# Editing a minibinder against an alphaproteobacterial cupin

The target was a cupin, a β-barrel protein, from Alphaproteobacteria. Its site combined a proline- and histidine-rich loop with neighbouring strands and the N-terminal segment.

Target sequence: MALQHAKSGEVIHLGALAPERGAAGTAALVKSDRFEAIHLVVPAGSTIPPHHVAGYLTLHCLEGRVTLGPTNIALGAGDWVYLERGDQHSVQGIEDARLLLTILFDTPPTP

Starting binder, 71 residues: SREELLEEVKRLPEELEKYGAGDLVQLPSEEEIRKYAEEMGMSEEEYLEMMIKWMKMLVELFREEEERRRQ

Folding the sequences together gives this model.
């Protein structure tokens, strides 16, 4: 029943999010005009192709294991990394993984 | 064709924007497409097809999320 974005001050237990939520389990947790937080599900063997986002990106691996390209940096549970504006990245699932992504926008979206 | 794939890649960020998710993907330049395809060890067409597949999955996920919020 938690189908809405998190409210201000609401505690979200990331370890308790069900992996079968939604079509792939991936869902936006918070979207504002300054940032977005996403619970990202990356099955083993899947690949998010190289791209970049409009802003800064942080990745926190909650469970499982992924690699980030092009540098092939491994992230396991508890690992955290950030990417600067315009840094390209890809994500390859090594073990079924869940991550918290936070994107910080360079400019606020137009209303 | 490559031209058809490029046109589709350009349209998909606009669809993401309908759900407020257009900032998740920056449209790659011609040079970026070449670079990314080489890094993946694939042709530019194969890279574009992978990008399209991924972006379509994102559009579907955000569309389903919006439908749930309205219910």
């Amino acid at each position: 029943m938690a189908l809405q974005h998190a409210k201000s001050g609401e505690v979200i237990h990331l370890g308790a999010l069900a992996p079968e939520r939604g079509a792939a389990g991936t869902a936006a947790l918070v979207k504002s005009d300054r940032f977005e937080a996403i619970h990202l599900v990356v099955p083993a063997g899947s690949t998010i192709p190289p791209h970049h986002v409009a802003g800064y990106l942080t990745l926190h691996c909650l469970e499982g294991r992924v690699t980030l390209g092009p540098t092939n940096i491994a992230l396991g549970a508890g690992d955290w990394v950030y990417l600067e504006r315009g840094d390209q990245h890809s994500v390859q699932g090594i073990e079924d993984a869940r991550l918290l992504l936070t994107i910080l926008f360079d400019t606020p979206p137009t209303p | 064709s490559r031209e058809e794939l490029l046109e589709e890649v350009k349209r998909l960020p606009e669809e993401l924007e309908k759900y407020g998710a257009g900032d998740l993907v920056q449209l790659p330049s011609e040079e970026e497409i070449r670079k990314y395809a080489e890094e993946m060890g694939m042709s530019e067409e194969e890279y574009l097809e992978m990008m399209i597949k991924w972006m379509k999955m994102l559009v579907e996920l955000f569309r389903e999320e919006e439908e749930r919020r309205r219910q």

The starting binder met the site through a loop and its second and third helices. All structures and binding effects were computed rather than measured, and they may be mistaken.

## 1. D23H and Q26V

In the binder loop, Asp23 lay against target Phe105, while Gln26 covered target His52, Val53 and Ala54. The mutant was predicted to be affinity-enhancing and became the running best.

His23 added a backbone hydrogen bond with target Ala54 and packed on Ala54, Ile103 and Phe105. Val26 kept the earlier packing and a backbone bond with target His52. Less polar side chains probably suited this largely nonpolar patch, although neither edit was tested alone.

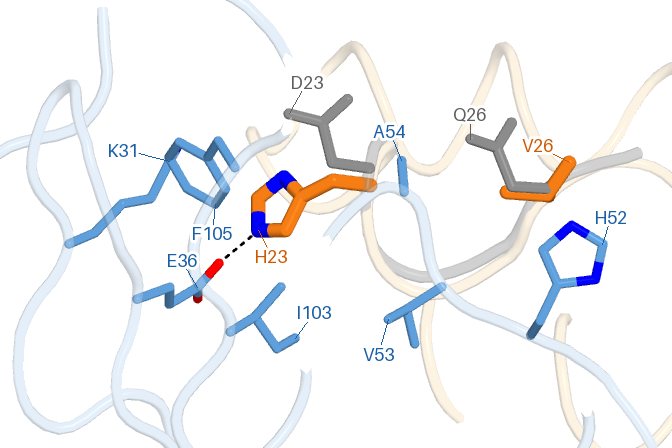
D23H and Q26V near target His52, Ala54 and Phe105, with old side chains in gray, new ones in orange and target residues in blue. The close-ups each come from a single predicted structure, whose polar contacts are dashed; the description keeps to bonds found in a majority of the models.

## 2. V26N

Binder Val26 rested on target His52, Val53 and Ala54. The V26N variant lost predicted strength against the running best and was dropped.

Asn26 gained a hydrogen bond to target His52 but left Val53 and Ala54, and binder His23 lost its backbone bond. The new polar contact apparently did not repay these losses.

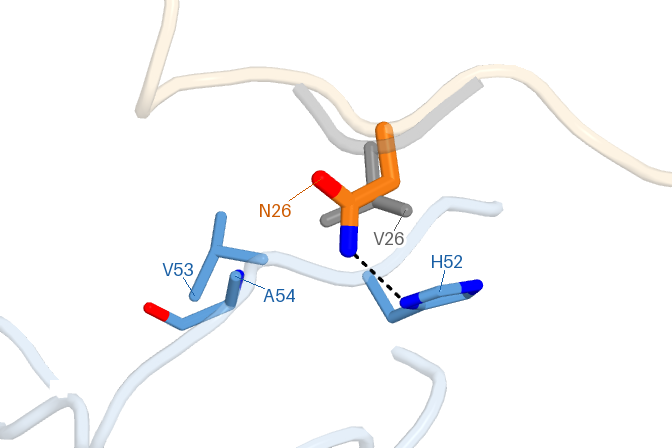
V26N beside target His52, Val53 and Ala54.

## 3. H23F and Y36E

Binder His23 touched target Ala54, Ile103 and Phe105, and Tyr36, in helix 2, touched target Pro50, His51 and Gln88. The computed call on binding was strongly unfavorable, and the pair was discarded.

No reliable bound arrangement emerged. Exchanging a packing ring for a charge at position 36 was a plausible cause, but could not be separated from H23F.

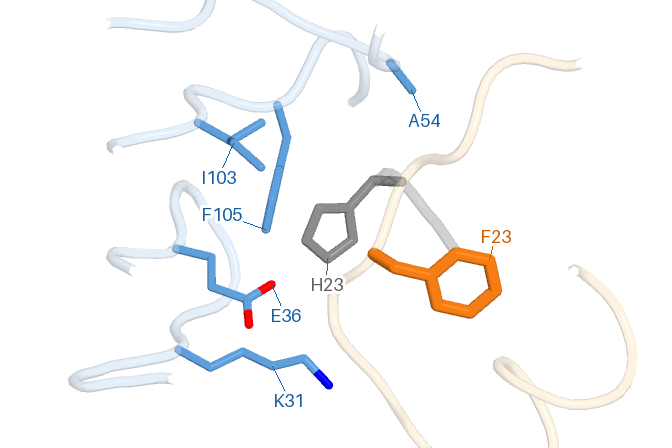
H23F on the earlier design's pose, near target Ala54, Ile103 and Phe105.

## 4. H23Y, Y36E and W54Y

This design changed the same two binder positions and also Trp54, which lay in helix 3 against target Ile48, Pro49 and His51. It was classified as strongly affinity-reducing in the prediction and was not kept.

Its placement was again uncertain. Designs 3 and 4 shared Y36E and a larger ring at position 23, so either could have been responsible.

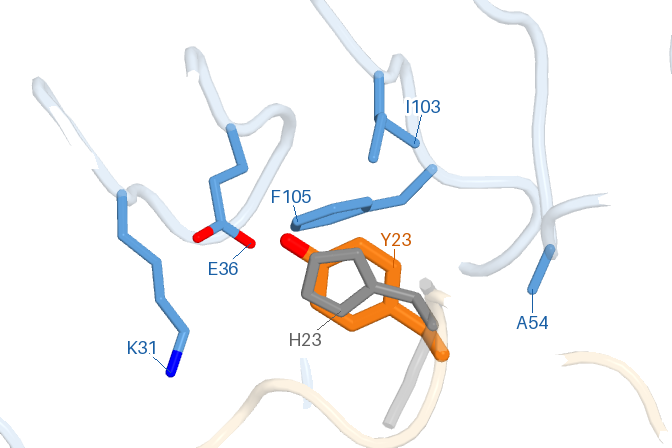
H23Y on the earlier design's pose, near target Glu36, Ile103 and Phe105.

## 5. Y36S, M40Y and W54Q

Binder Tyr36 and Met40 both contacted target Pro50, while Trp54 covered target Ile48, Pro49 and His51. The modelled interaction lost much of its strength, leaving the running best unchanged.

The binder could not be placed with confidence. Prolines pack well against aromatic faces, so removing two rings may have cost more than Tyr40 could restore.

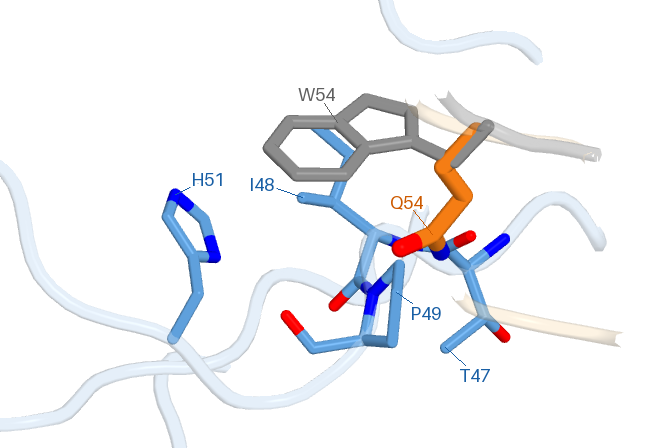
W54Q on the earlier design's pose, beside target Ile48, Pro49 and His51.

## 6. E39Q, W54Y and F62K

Binder Glu39 hydrogen-bonded to target Gln88, Trp54 covered target Ile48, Pro49 and His51, and Phe62 in helix 3 touched target Ala28. The predicted effect was favorable, and all three edits were carried forward.

Gln39 and Tyr54 preserved their predecessors' contacts. Lys62 formed a salt bridge with target Glu36, despite the like charge of target Lys31 nearby. Binder Met51 also reached target His51, while Leu24 left target Ile38. The salt bridge was a plausible source of the gain, but was not isolated.

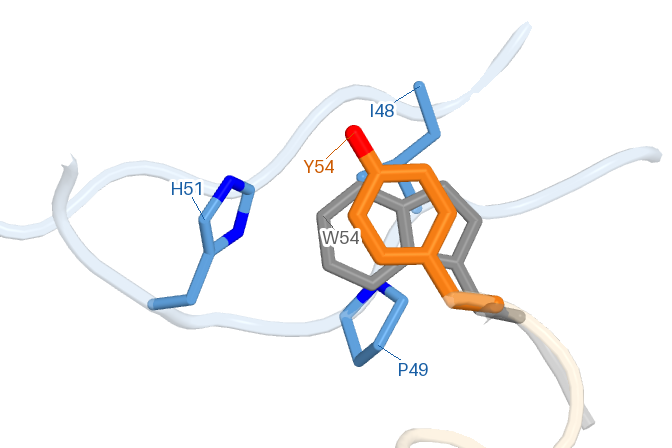
W54Y beside target Ile48, Pro49 and His51.

## 7. L61M

Binder Leu61, in helix 3, packed against target Thr26. The prediction classed L61M as affinity-enhancing, and it joined the running best.

Met61 retained that contact and extended to target Ala27. Its longer, unbranched side chain probably followed the surface more closely.

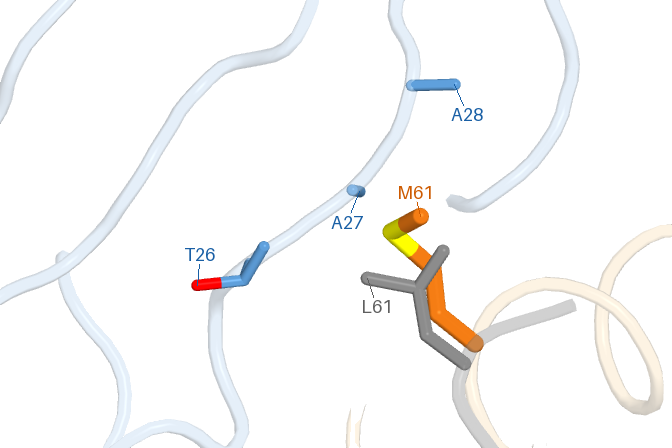
L61M beside target Thr26, Ala27 and Ala28.

## 8. E17M and M50E

Binder Glu17, in helix 1, had no persistent target partner, whereas Met50 in helix 3 touched target Thr47 and Pro49. The variant roughly kept the predicted strength of the running best and was not adopted.

Met17 also made no lasting contact. Glu50 stayed on target Pro49 but lost Thr47, suggesting that the latter contact mattered little.

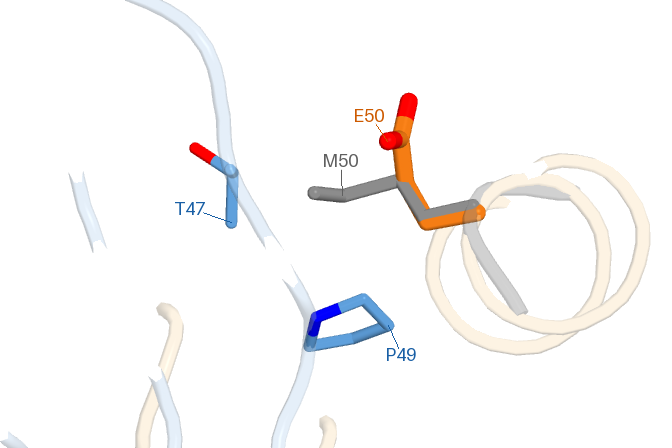
M50E beside target Thr47 and Pro49.

## 9. K62P

Binder Lys62 paired with target Glu36, close to target Lys31. The computed call on K62P was strongly unfavorable, and lysine was retained.

Pro62 touched target Ala27 and made a backbone bond with Ala28, but the salt bridge disappeared. Binder His23 also lost its packing on target Ile103 and a hydrogen bond it had acquired with Glu36. Besides removing the charge, proline may have distorted helix 3.

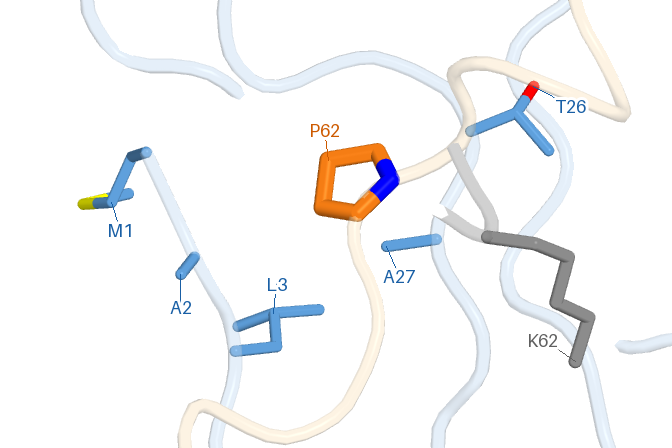
K62P, with the old binder laid onto the new pose, near target Leu3, Thr26 and Ala27.

## 10. Y47F and R68E

Binder Tyr47, in helix 3, packed on target Pro49 and Pro50 and hydrogen-bonded to the Pro50 backbone. Binder Arg68 only brushed the target's N-terminus. The mutant was predicted to be affinity-reducing and was set aside.

Phe47 kept the packing but lacked the hydrogen bond, and Glu68 remained peripheral. Binder Gln39 lost target Gln88, and Met51 lost target His51. The missing hydroxyl was the likelier cause, although R68E could have contributed.

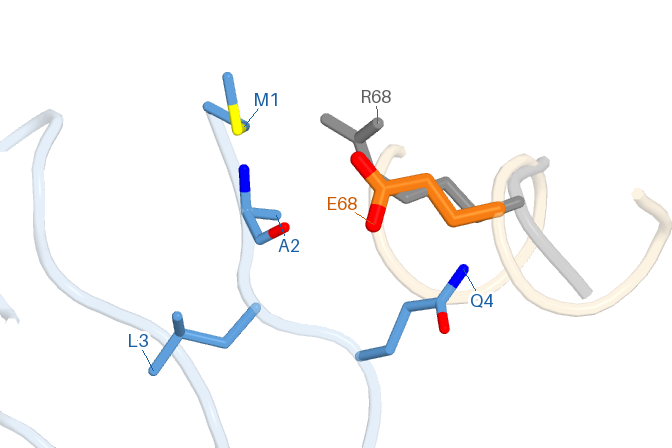
R68E near target Met1, Ala2, Leu3 and Gln4.

## 11. Y47F and Y54N

Binder Tyr47 held target Pro49 and Pro50, while Tyr54 lay against target Ile48 and His51. The modelled interaction was far weaker than that of the running best, and neither edit was kept.

No dependable pose was obtained. Because design 10 had stayed in place with Y47F, the small, polar Asn54 probably accounted for the additional damage.

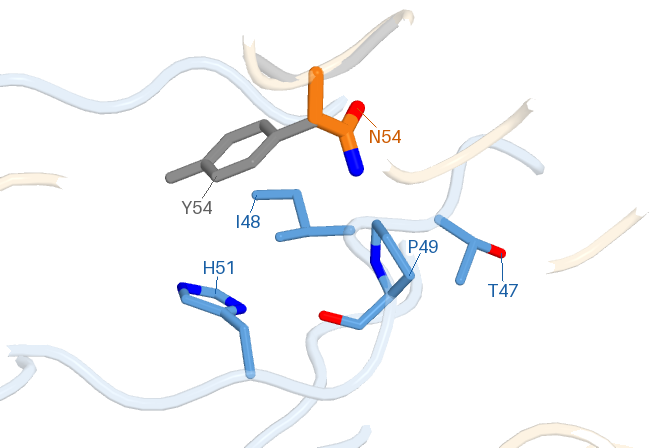
Y54N on the earlier design's pose, near target Ile48, Pro49 and His51.

## 12. H23M, L24F and Y54Q

Binder His23 bonded to target Glu36 and Ala54, Leu24 grazed residues including target Ile38, and Tyr54 covered target Ile48 and His51. The predicted effect was strongly unfavorable, and the design was dropped.

Its position on the target was unresolved. As in designs 5 and 11, an amide had replaced the ring at binder position 54, although the loop edits might also have been harmful.

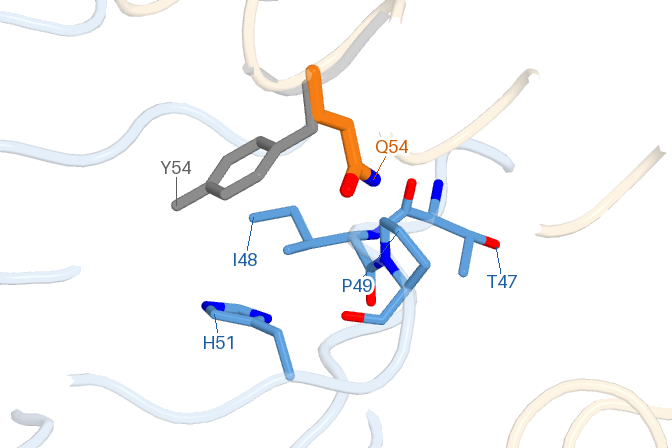
Y54Q on the earlier design's pose, near target Ile48, Pro49 and His51.

## 13. H23D, Y54F and K62F

Binder His23 and Lys62 both engaged target Glu36, and Tyr54 packed on target Ile48 and His51. The prediction classed this mutant as strongly affinity-reducing, so the running best stood.

Phe54 maintained the ring packing, but Phe62 only skimmed target Thr26 and Ala27. Asp23 formed a salt bridge with target Lys31 while sitting near Glu36. That carboxylate had thus lost its binder partners and gained a like-charged neighbour, which probably explained the decline.

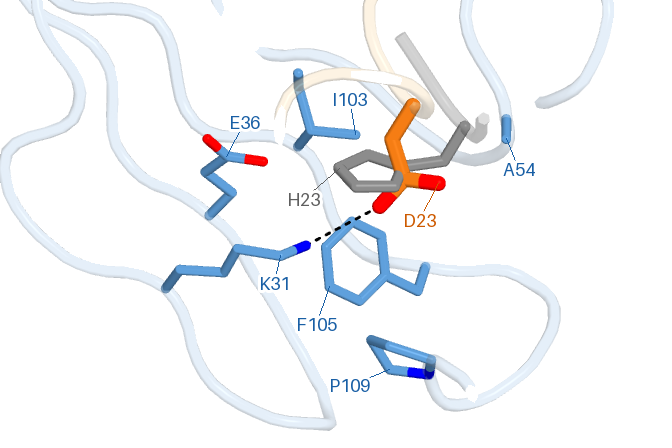
H23D near target Lys31, Glu36 and Phe105.

## 14. H23D and M50E

Binder His23 bonded to target Glu36 and Ala54 and packed on Ile103 and Phe105, while Met50 touched target Thr47 and Pro49. The variant lost predicted strength and was not carried forward.

Asp23 kept the backbone bond but lost target Glu36 and Ile103, and Glu50 lost target Thr47. Design 8 had tolerated M50E, which pointed to H23D. The decline was smaller than in design 13, consistent with a benefit from keeping Lys62.

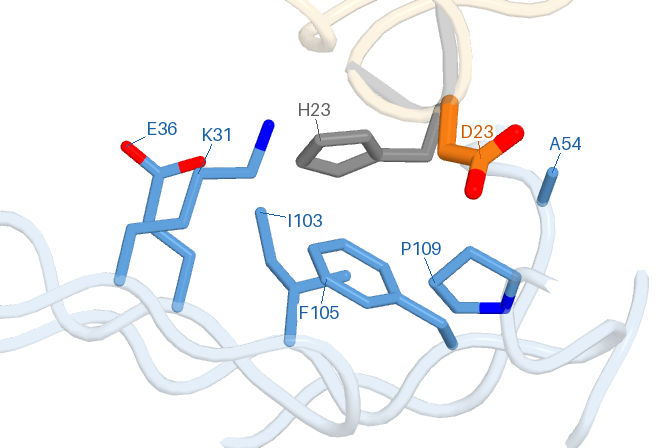
H23D near target Glu36, Ala54, Ile103 and Phe105.

## 15. P13H and K18R

Binder Pro13 and Lys18 lay in helix 1, with no stable target contacts. The computed call on binding was favorable, and both edits entered the running best.

Neither new residue settled against the target, so contacts did not explain the gain. Removing a proline may have steadied the helix.

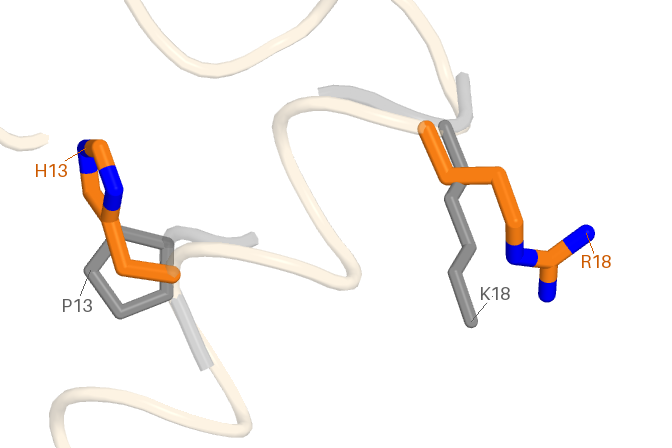
P13H and K18R, with no target residue close enough to be drawn.

## 16. M50E

Binder Met50, now edited alone, touched target Thr47 and Pro49. The mutant was predicted to be affinity-neutral, and methionine was retained.

Glu50 again kept only target Pro49, possibly through its aliphatic stem. This tolerance supported H23D as the cause of the loss in design 14.

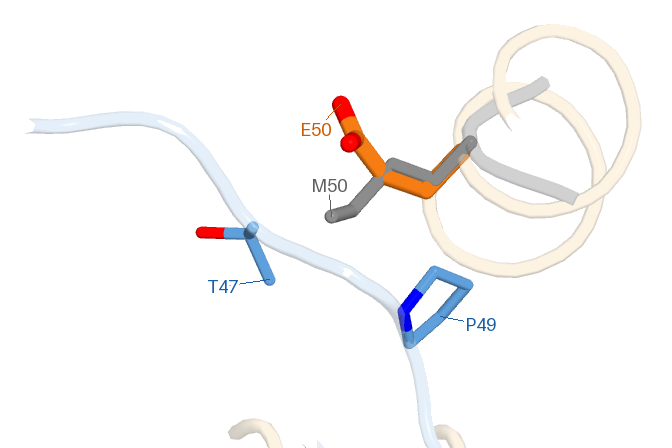
M50E beside target Thr47 and Pro49.

## 17. Y54F

Binder Tyr54 packed on target Ile48, Pro49 and His51. The Y54F variant kept about the same modelled strength as the running best and did not replace it.

Phe54 made the same contacts, suggesting that the ring mattered and the hydroxyl did not. The loss in design 13 therefore probably arose from its other edits.

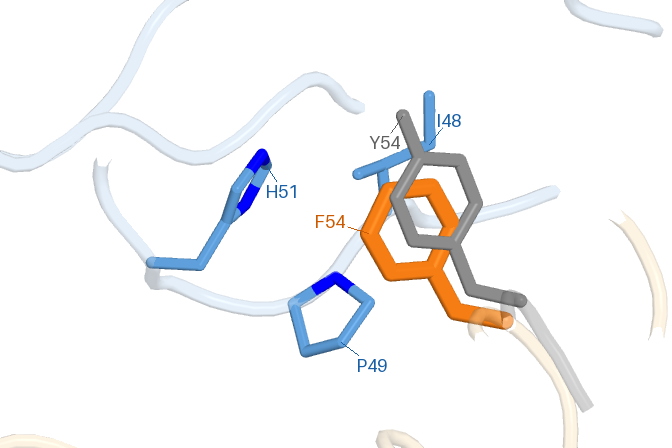
Y54F beside target Ile48, Pro49 and His51.

## Final design and target preferences

The best design overall was design 15, carrying P13H, K18R, D23H, Q26V, E39Q, W54Y, L61M and F62K. It had a confidently modelled interface and was predicted to bind far better than the start.

Final sequence: SREELLEEVKRLHEELERYGAGHLVVLPSEEEIRKYAEQMGMSEEEYLEMMIKYMKMLVEMKREEEERRRQ

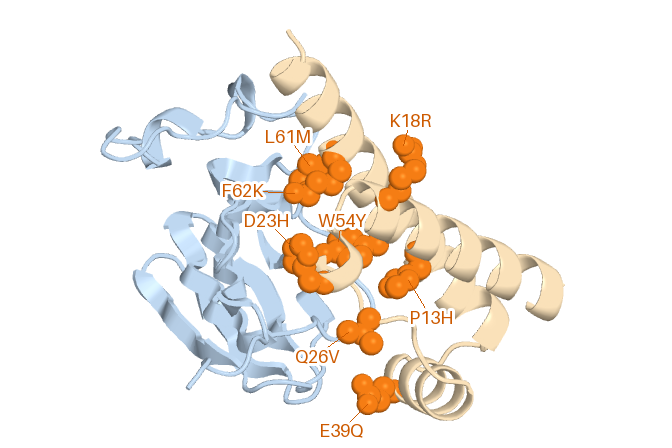
The final complex, with the target in pale blue, the binder in pale orange and side chains that differ from the start as orange spheres.

The predictions favored aromatic cover for the target stretch from Ile48 to His51. Binder position 54 accepted tryptophan, tyrosine or phenylalanine, whereas every design with an amide there lost its pose. Binder Tyr36 and Tyr47 packed on target Pro50, and Tyr47 also bonded to its backbone. Replacing either accompanied losses, though always alongside other edits.

In the binder loop, the models favored His23, which combined packing on target Ile103 and Phe105 with a hydrogen bond to Glu36, and nonpolar Val26 against target His52 to Ala54. In helix 3, they favored Met61 against target Thr26 and Ala27, and positively charged Lys62 opposite target Glu36. Binder position 50 tolerated a charge.

The predictions argued against aspartate at binder position 23, asparagine at 26, proline at 62, and removing the rings that covered the target's proline-rich stretch.